A binder for HypC, a bacterial hydrogenase maturation protein, faces a problem of shape and solvation. The site considered here is made of strands and loops that expose mostly nonpolar side chains, mixed with threonines, a histidine and a glutamate. A nanobody has to cover the greasy surface closely while leaving the polar groups with water or a suitable partner.

The target sequence is: MCLAVPGEIISISGEDALTRTGQVRYGGSVREACLAFVPEAAVGDYILVHAGVAISVLQEDAAQRTFRALEDLK

The starting nanobody is: QVQLVESGGGSVQAGGSLRLSCAASGRTFSLLAMAWFRQAPGKERENVAVILLEIGPTYYAESVKGRFTISRDNAKNTVYLQMNSLKPEDTAVYYCAAVEASDDPNFGEENFQYWGQGTQVTVSS

Modelled complex:
Amino acid sequence: MCLAVPGEIISISGEDALTRTGQVRYGGSVREACLAFVPEAAVGDYILVHAGVAISVLQEDAAQRTFRALEDLK
Amino acid sequence: QVQLVESGGGSVQAGGSLRLSCAASGRTFSLLAMAWFRQAPGKERENVAVILLEIGPTYYAESVKGRFTISRDNAKNTVYLQMNSLKPEDTAVYYCAAVEASDDPNFGEENFQYWGQGTQVTVSS
């Protein structure tokens, strides 16, 4: 079972669409993710990440519900 | 190892359609994504489309958006490129490519590990 985790984009790098990356904050940690499949994403947006690749951009309240669900699983 | 074999190329009049197929064999369970690239005579090879295999999100070059569709058939380990509203500038050798999952995924051309032999597409006016 593979759980996609929401994170907040704090910076974006790269000009080429396929190699575009971002630094993403997941609570207390920051990890790099590929942003090639979410060209609409901007700094401050919340995204779902799977296998190091951002797969969707979340509305802010949807990101909050996802964070709460993950805490309930702990 | 993974082997990729393209098929479906050919000649077509402008405005027509073709469907390319890329059959993958070998250790395909390790693949993260598959893609189509193309190279016209005298030009650098360029990405056309990418699909993430497990989840399905797709990427398209601007020049083909709305005309081309990448898709897959998991049962056959096959990826397709449906090409509609073809133009003479779409004339090229089309290559299927694949990349394995890694800690730092990147979809630049040089990071694709497996390539097919290419299939010619010719669009006449």
């Amino acid at each position: 079972m593979c759980l996609a985790v929401p994170g907040e984009i704090i910076s974006i790098s790269g000009e080429d669409a396929l190699t575009r990356t971002g630094q993403v904050r997941y609570g207390g940690s920051v990890r790099e993710a590929c942003l090639a499949f979410v060209p609409e994403a901007a700094v401050g947006d919340y995204i779902l990440v799977h296998a190091g690749v951002a797969i969707s951009v979340l509305q802010e309240d949807a990101a909050q519900r996802t964070f709460r669900a993950l805490e309930d699983l702990k | 190892q993974v082997q990729l074999v393209e098929s479906g190329g050919g000649s077509v009049q402008a405005g027509g359609s073709l469907r390319l197929s890329c059959a993958a064999s070998g250790r395909t369970f390790s693949l993260l994504a598959m893609a189509w690239f193309r190279q016209a005579p005298g030009k650098e090879r360029e990405n056309v489309a990418v699909i993430l295999l497990e989840i399905g999100p797709t990427y398209y070059a601007e020049s083909v958006k709305g005309r081309f569709t990448i898709s897959r058939d998991n049962a056959k380990n096959t990826v397709y490129l449906q090409m509609n509203s073809l133009k003479p500038e779409d004339t090229a050798v089309y290559y299927c490519a694949a990349v394995e999952a890694s800690d730092d995924p990147n979809f630049g051309e040089e990071n694709f590990q497996y390539w097919g032999q290419g299939t010619q597409v010719t669009v006449s006016s």

All structures and outcomes here come from computer prediction, with no laboratory measurement behind them. Residues are numbered sequentially along each chain, not by an antibody scheme. Each step mutates the parent sequence, meaning the best design up to that point, and is compared with it.

At the outset, the binder's CDR2 lies across target F37, H50, V53 and I55, while its CDR3 meets target L18, C34, F37, G52 and V53. Both chains have an I55, so watch which is meant.

## Step 1: Position 106

Mutating N to K at position 106 gives a predicted gain. The binder's asparagine in CDR3 only grazes target T19, whereas lysine rests against it. Nearby, binder F107 acquires a backbone-to-backbone hydrogen bond with target L18. Lysine's long hydrocarbon stem can cover a threonine while its charged tip stays in water, which may help settle the loop. K106 joins the parent sequence.

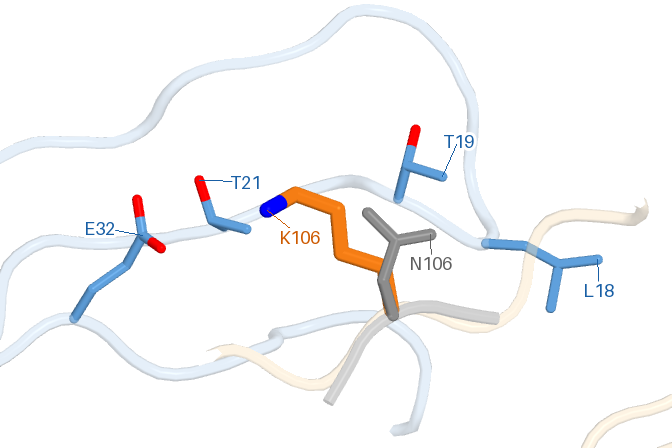
N to K at position 106 is shown with target L18, T19, T21 and E32, with the old side chain gray, the new one orange and target residues blue, as in all close-ups. Throughout, dashed lines are the polar contacts of just the one model drawn; the discussion ignores those that don't recur across predictions.

## Step 2: Positions 55 and 107

Changing I to L at position 55 together with F to L at position 107 makes predicted binding much weaker. In the parent, binder I55 in CDR2 contacts target H50 and I55, and binder F107 sits among target L18, C34, F37 and V53. The variant cannot be placed reliably on the target, so there are no new contacts to read. Both mutations preserve nonpolar character, which suggests that shape matters, but their effects cannot be separated here. Neither is kept.

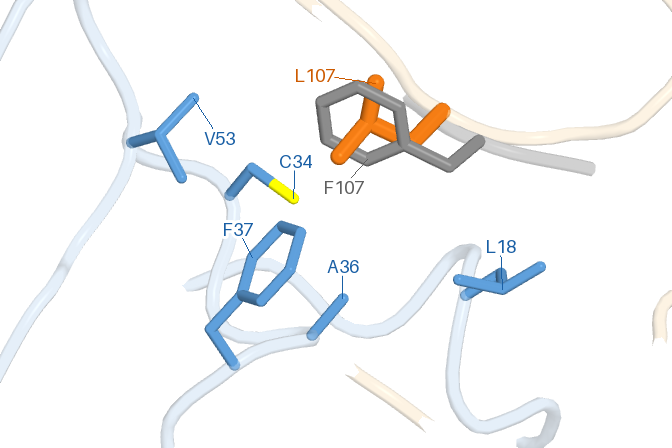
F to L at position 107 appears beside target L18, C34, A36, F37 and V53.

## Step 3: Positions 32 and 104

The pair L to D at position 32 and D to G at position 104 is computed to be strongly unfavorable. Binder L32 in CDR1 lightly touches target A51 and V53, and binder D104 lies near target E32, another negative charge. Neither replacement keeps a consistent contact. Any relief from removing that repulsion may be outweighed by putting a charge beside nonpolar residues, or by glycine loosening CDR3. The parent sequence stands.

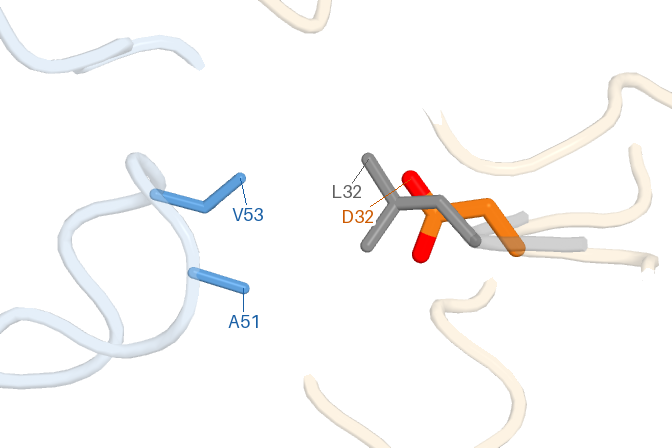
L to D at position 32 is drawn with target A51 and V53.

## Step 4: Positions 55 and 107

A large predicted loss follows from I to V at position 55 combined with F to S at position 107. No dependable complex emerges. Valine shortens the binder side chain that meets target H50 and I55, while serine removes the whole ring from the hydrophobic cluster around target F37. The latter is the more drastic chemical change, though this pair alone cannot assign the blame. Both are discarded.

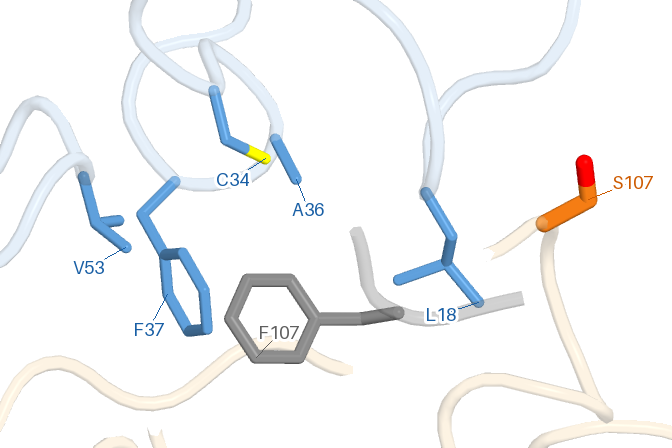
F to S at position 107 is overlaid on the parent's pose, with target L18, C34, A36, F37 and V53.

## Step 5: Position 32

With L to V at position 32 alone, predicted binding is much weaker. The shorter side chain gives up leucine's light contact with target A51 and V53, although binder V50 gains contact with target L18. Such a marginal contact hardly explains so large an effect. Leucine may also support the arrangement of the binder's own loops, and it stays in place.

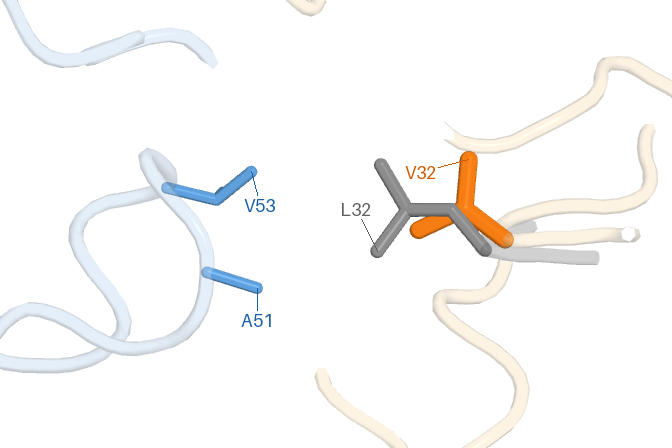
L to V at position 32 is shown near target A51 and V53.

## Step 6: Position 104

Replacing D with N at position 104 is computed to be favorable. The binder's aspartate holds a negative charge close to target E32, and asparagine leaves only a light touch there. An amide is about the same size as a carboxylate but is neutral, so relief of repulsion with little change in loop shape is the likely explanation. The parent sequence now carries N104 and K106.

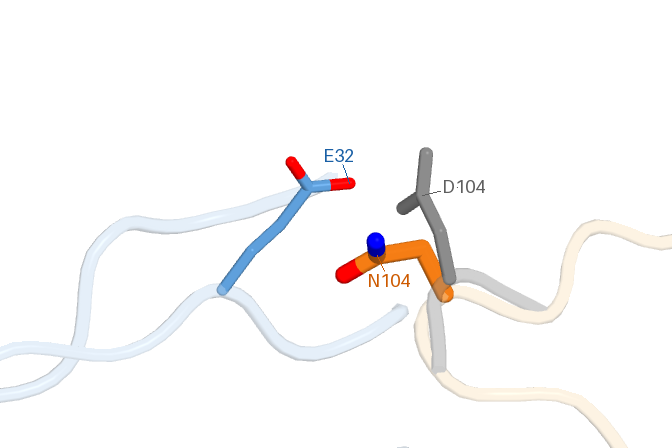
D to N at position 104 is shown with target E32.

## Step 7: Position 105

The mutation P to I at position 105 brings a predicted loss. The binder's proline fits against target G52 and V53. Isoleucine brushes those residues, along with target C34 and A51, but settles against none. A glycine offers a surface that can be approached very closely, and proline's compact ring probably suits it while also restraining CDR3. Proline is retained.

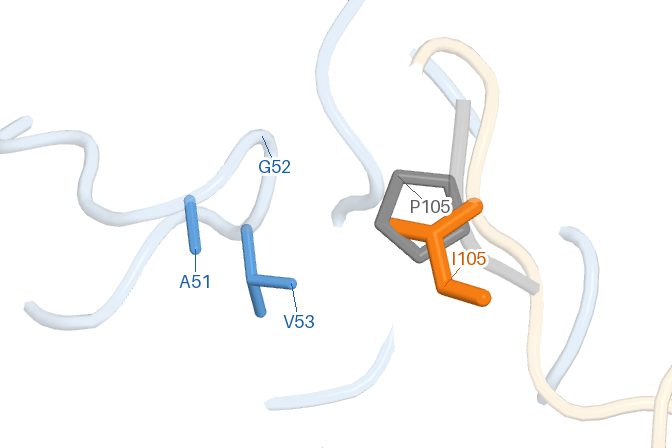
P to I at position 105 appears with target A51, G52 and V53.

## Step 8: Position 107

For F to D at position 107, the predicted loss is large. The model no longer finds a trustworthy arrangement of the two proteins. Binder F107 normally lies among target L18, C34, F37 and V53, where an aspartate would have to shed water with no positive partner in return. That cost, added to the missing ring, plausibly accounts for the result. The mutation is dropped.

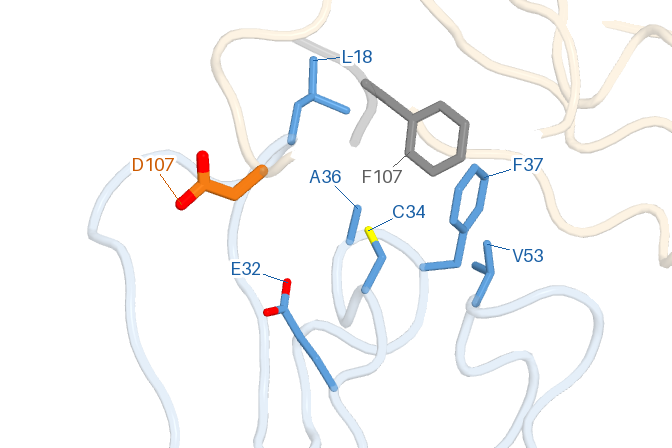
F to D at position 107 is overlaid on the parent's pose, with target L18, E32, C34, A36, F37 and V53.

## Step 9: Position 32

Going from L to F at position 32 is computed to be highly unfavorable. Yet phenylalanine makes fuller contact with target A51 and V53 than leucine does, so the contacts do not explain the outcome. Since both a smaller and a larger nonpolar residue fare badly, a reasonable inference is that this binder position needs leucine's particular shape. More contact does not guarantee a better design, and L32 remains.

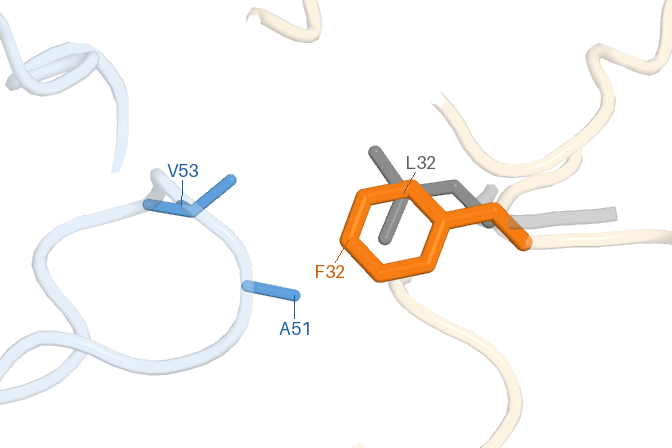
L to F at position 32 is drawn beside target A51 and V53.

## Step 10: Positions 33 and 57

Predicted binding falls sharply with A to S at position 33 and P to L at position 57. Binder residue 33 makes no lasting target contact in either form, and leucine at 57 meets target F37 and I55 just as proline does.

The differences lie elsewhere. Binder V50 shifts from target F37 to L18, binder I55 leaves target I55, and binder K106 leaves target T19. A new hydrogen bond from binder N104 to target E32 does not compensate. The interface seems to have shifted, but either mutation could be responsible, and the pair is set aside.

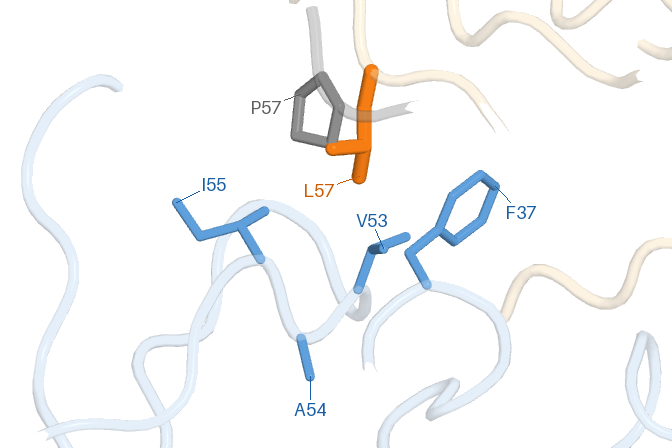
P to L at position 57 is shown with target F37, V53, A54 and I55.

## Step 11: Positions 102 and 105

Together, S to A at position 102 and P to S at position 105 produce a large predicted loss. Binder residue 102 skims target A51 before and after. Serine at 105 trades proline's fit against target G52 and V53 for a hydrogen bond to the backbone of target A51, and binder N104 bonds to target E32.

Meanwhile, binder L52, P57 and K106 lose their contacts with target V53, I55 and T19, respectively. The new hydrogen bonds appear to be a poor exchange for that packing. This agrees with step 7, although position 102 may contribute too. The parent sequence is unchanged.

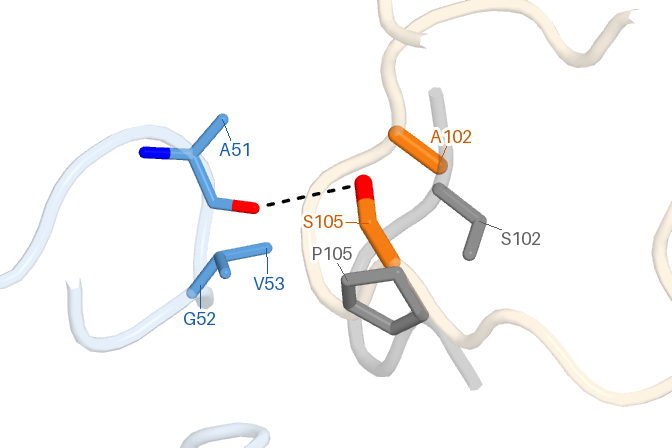
P to S at position 105 and S to A at position 102 appear with target A51, G52 and V53.

## Step 12: Position 107

Substituting F to I at position 107 makes predicted binding far weaker. Isoleucine still meets target L18, C34 and F37 and adds A36, but loses V53 and the backbone hydrogen bond to L18. Binder P105 also leaves target V53 and binder K106 leaves target T19, while binder N104 bonds to target E32. A side chain branched close to the backbone seems unable to span the patch and hold its neighbors as the ring does. F107 stays.

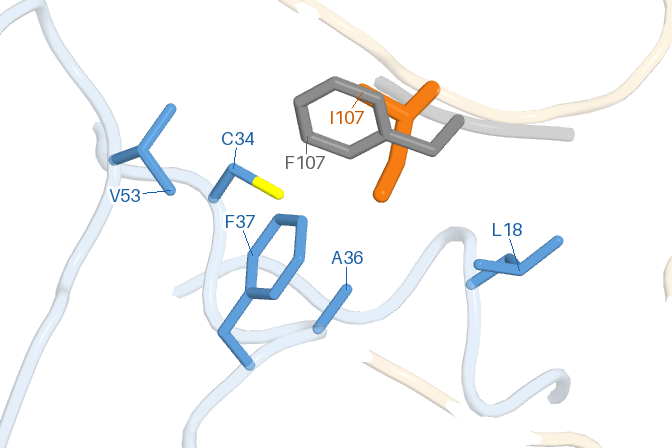
F to I at position 107 is drawn among target L18, C34, A36, F37 and V53.

## Step 13: Position 55

Changing I to S at position 55 leaves predicted binding essentially unchanged. Serine keeps the contact with target I55 and loses that with target H50, against which binder E54 now rests. The binder apparently needs little hydrophobic bulk here. That tolerance points toward position 107 as the main trouble in steps 2 and 4, without proving it. With no gain, the parent keeps its isoleucine.

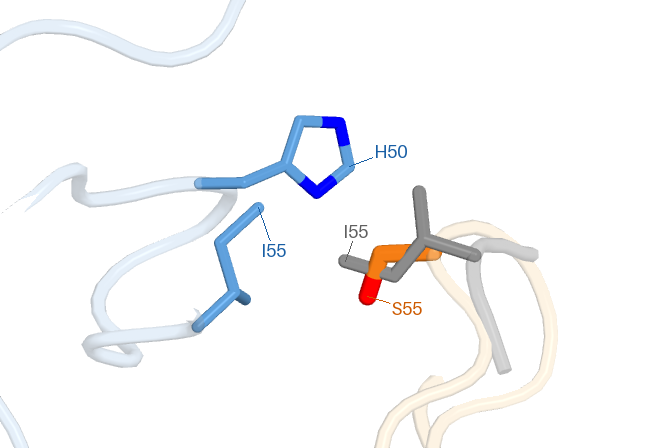
I to S at position 55 is shown with target H50 and I55.

## Step 14: Position 107

The mutation F to Y at position 107 is computed to be very unfavorable, and the complex can no longer be modelled with confidence. Tyrosine differs only by a hydroxyl at the tip of the ring. The space bounded by target L18, C34, F37 and V53 may offer neither room nor a hydrogen-bond partner for it. Being aromatic is evidently not enough, and the binder keeps phenylalanine.

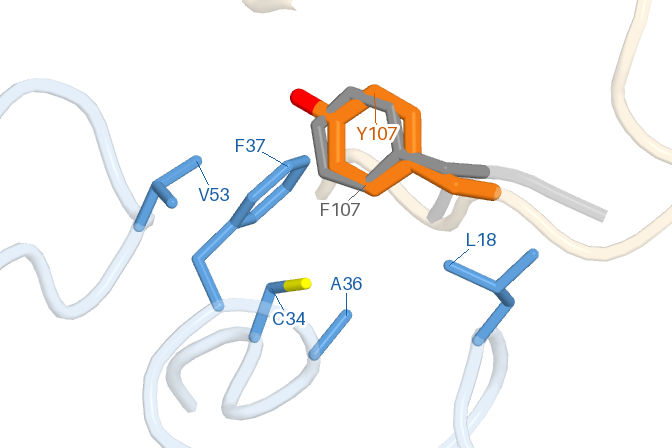
F to Y at position 107 appears with target L18, C34, A36, F37 and V53.

## Step 15: Position 109

Predicted binding is weaker with E to P at position 109. Neither residue has a persistent contact with the target, so the interface offers no direct explanation. Proline restricts the backbone and removes an amide hydrogen, which could disturb the CDR3 conformation that presents binder F107. The mutation is not carried forward.

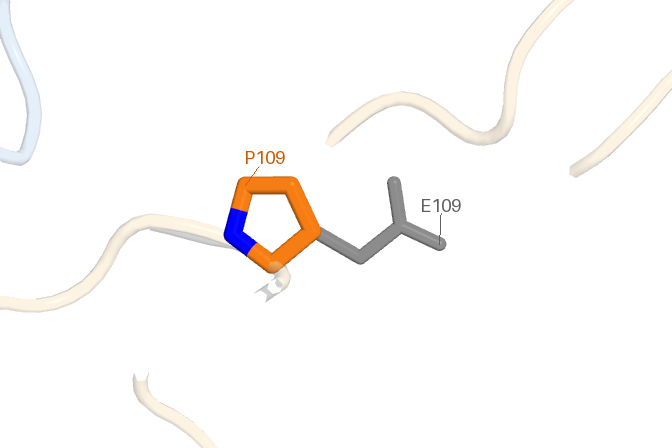
E to P at position 109 is shown, with no target residue close enough to draw.

## Step 16: Positions 57 and 101

Combining P to L at position 57 with A to Y at position 101 yields a predicted gain. Binder L57 preserves proline's contacts with target F37 and I55. In CDR3, where alanine had no regular contact, Y101 reaches target A51. Binder I55 loses its contact with target H50, which step 13 suggests is dispensable.

The added surface from tyrosine is an appealing explanation, but neither mutation is tested alone. L57 can at least be accommodated, which casts some suspicion on S33 in step 10. Both L57 and Y101 enter the parent sequence.

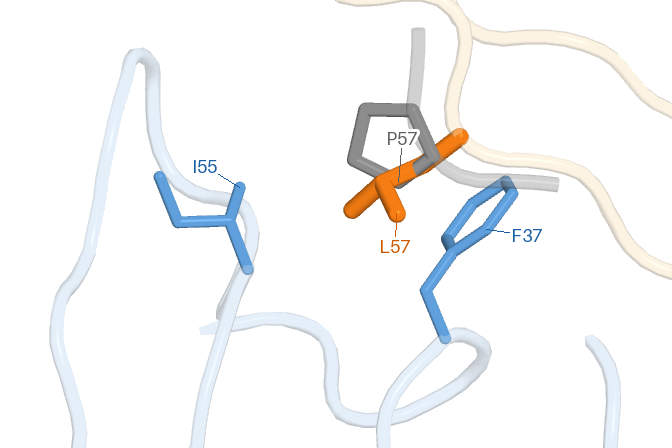
P to L at position 57 is drawn beside target F37 and I55.

## Step 17: Position 107

On its own, F to L at position 107 gives a predicted loss. Leucine retains target L18, C34 and F37 but loses V53 and the backbone hydrogen bond to L18. Binder P105 parts from target V53, and binder K106 from target T19 and T21. New contacts from binder V50 to target L18 and from binder N104 to target E32 do not make up for this. As with isoleucine, an aliphatic side chain seems to fill the site incompletely. The penalty is milder than in step 2, though both the parent and position 55 differ. F107 is kept.

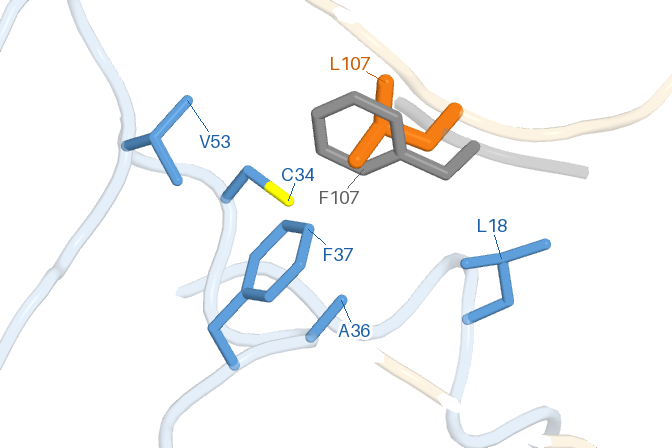
F to L at position 107 is shown among target L18, C34, A36, F37 and V53.

## What the target asks of a binder

The best design is the one from step 16, which carries L57, Y101, N104 and K106. It has a confidently modelled interface and much stronger predicted binding than the starting nanobody.

Its sequence is: QVQLVESGGGSVQAGGSLRLSCAASGRTFSLLAMAWFRQAPGKERENVAVILLEIGLTYYAESVKGRFTISRDNAKNTVYLQMNSLKPEDTAVYYCAAVEYSDNPKFGEENFQYWGQGTQVTVSS

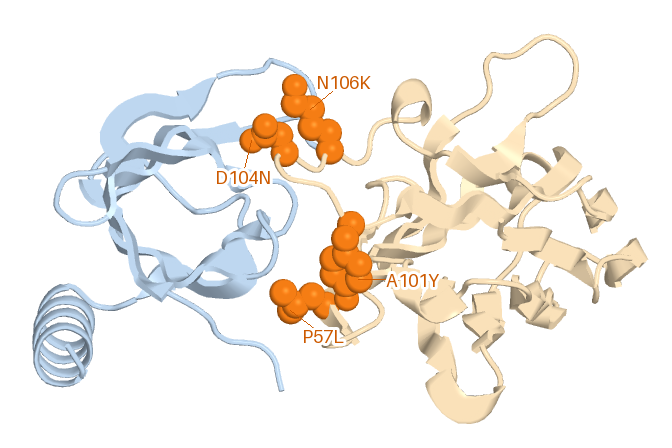
The whole final complex shows the target in pale blue and the binder in pale orange, with side chains that differ from the start as orange spheres.

The predictions favor an interface built around phenylalanine at binder position 107, with its ring among target L18, C34, F37 and V53 and its backbone bonded to L18. Its CDR3 neighbors do best as proline at 105 against target G52 and V53, lysine at 106 along target T19 and T21, and a neutral amide at 104 beside target E32. Tyrosine at 101, covering target A51, is favored in combination with leucine at 57.

Binder V50, L52, L57 and Y59 surround target F37, binder N47 and Y59 contact target L18, and binder E54 hydrogen-bonds to target H50. Of these positions only 57 is varied, so the case for the others rests on the modelled structure. Position 55 tolerates a small polar residue, whereas position 32 prefers leucine despite its slight contact.

The predictions argue against a negative charge at 104, proline at 109, and every tested replacement of L32, P105 or F107. Above all, they favor a close nonpolar fit, and extra hydrogen bonds do not rescue the designs that give it up.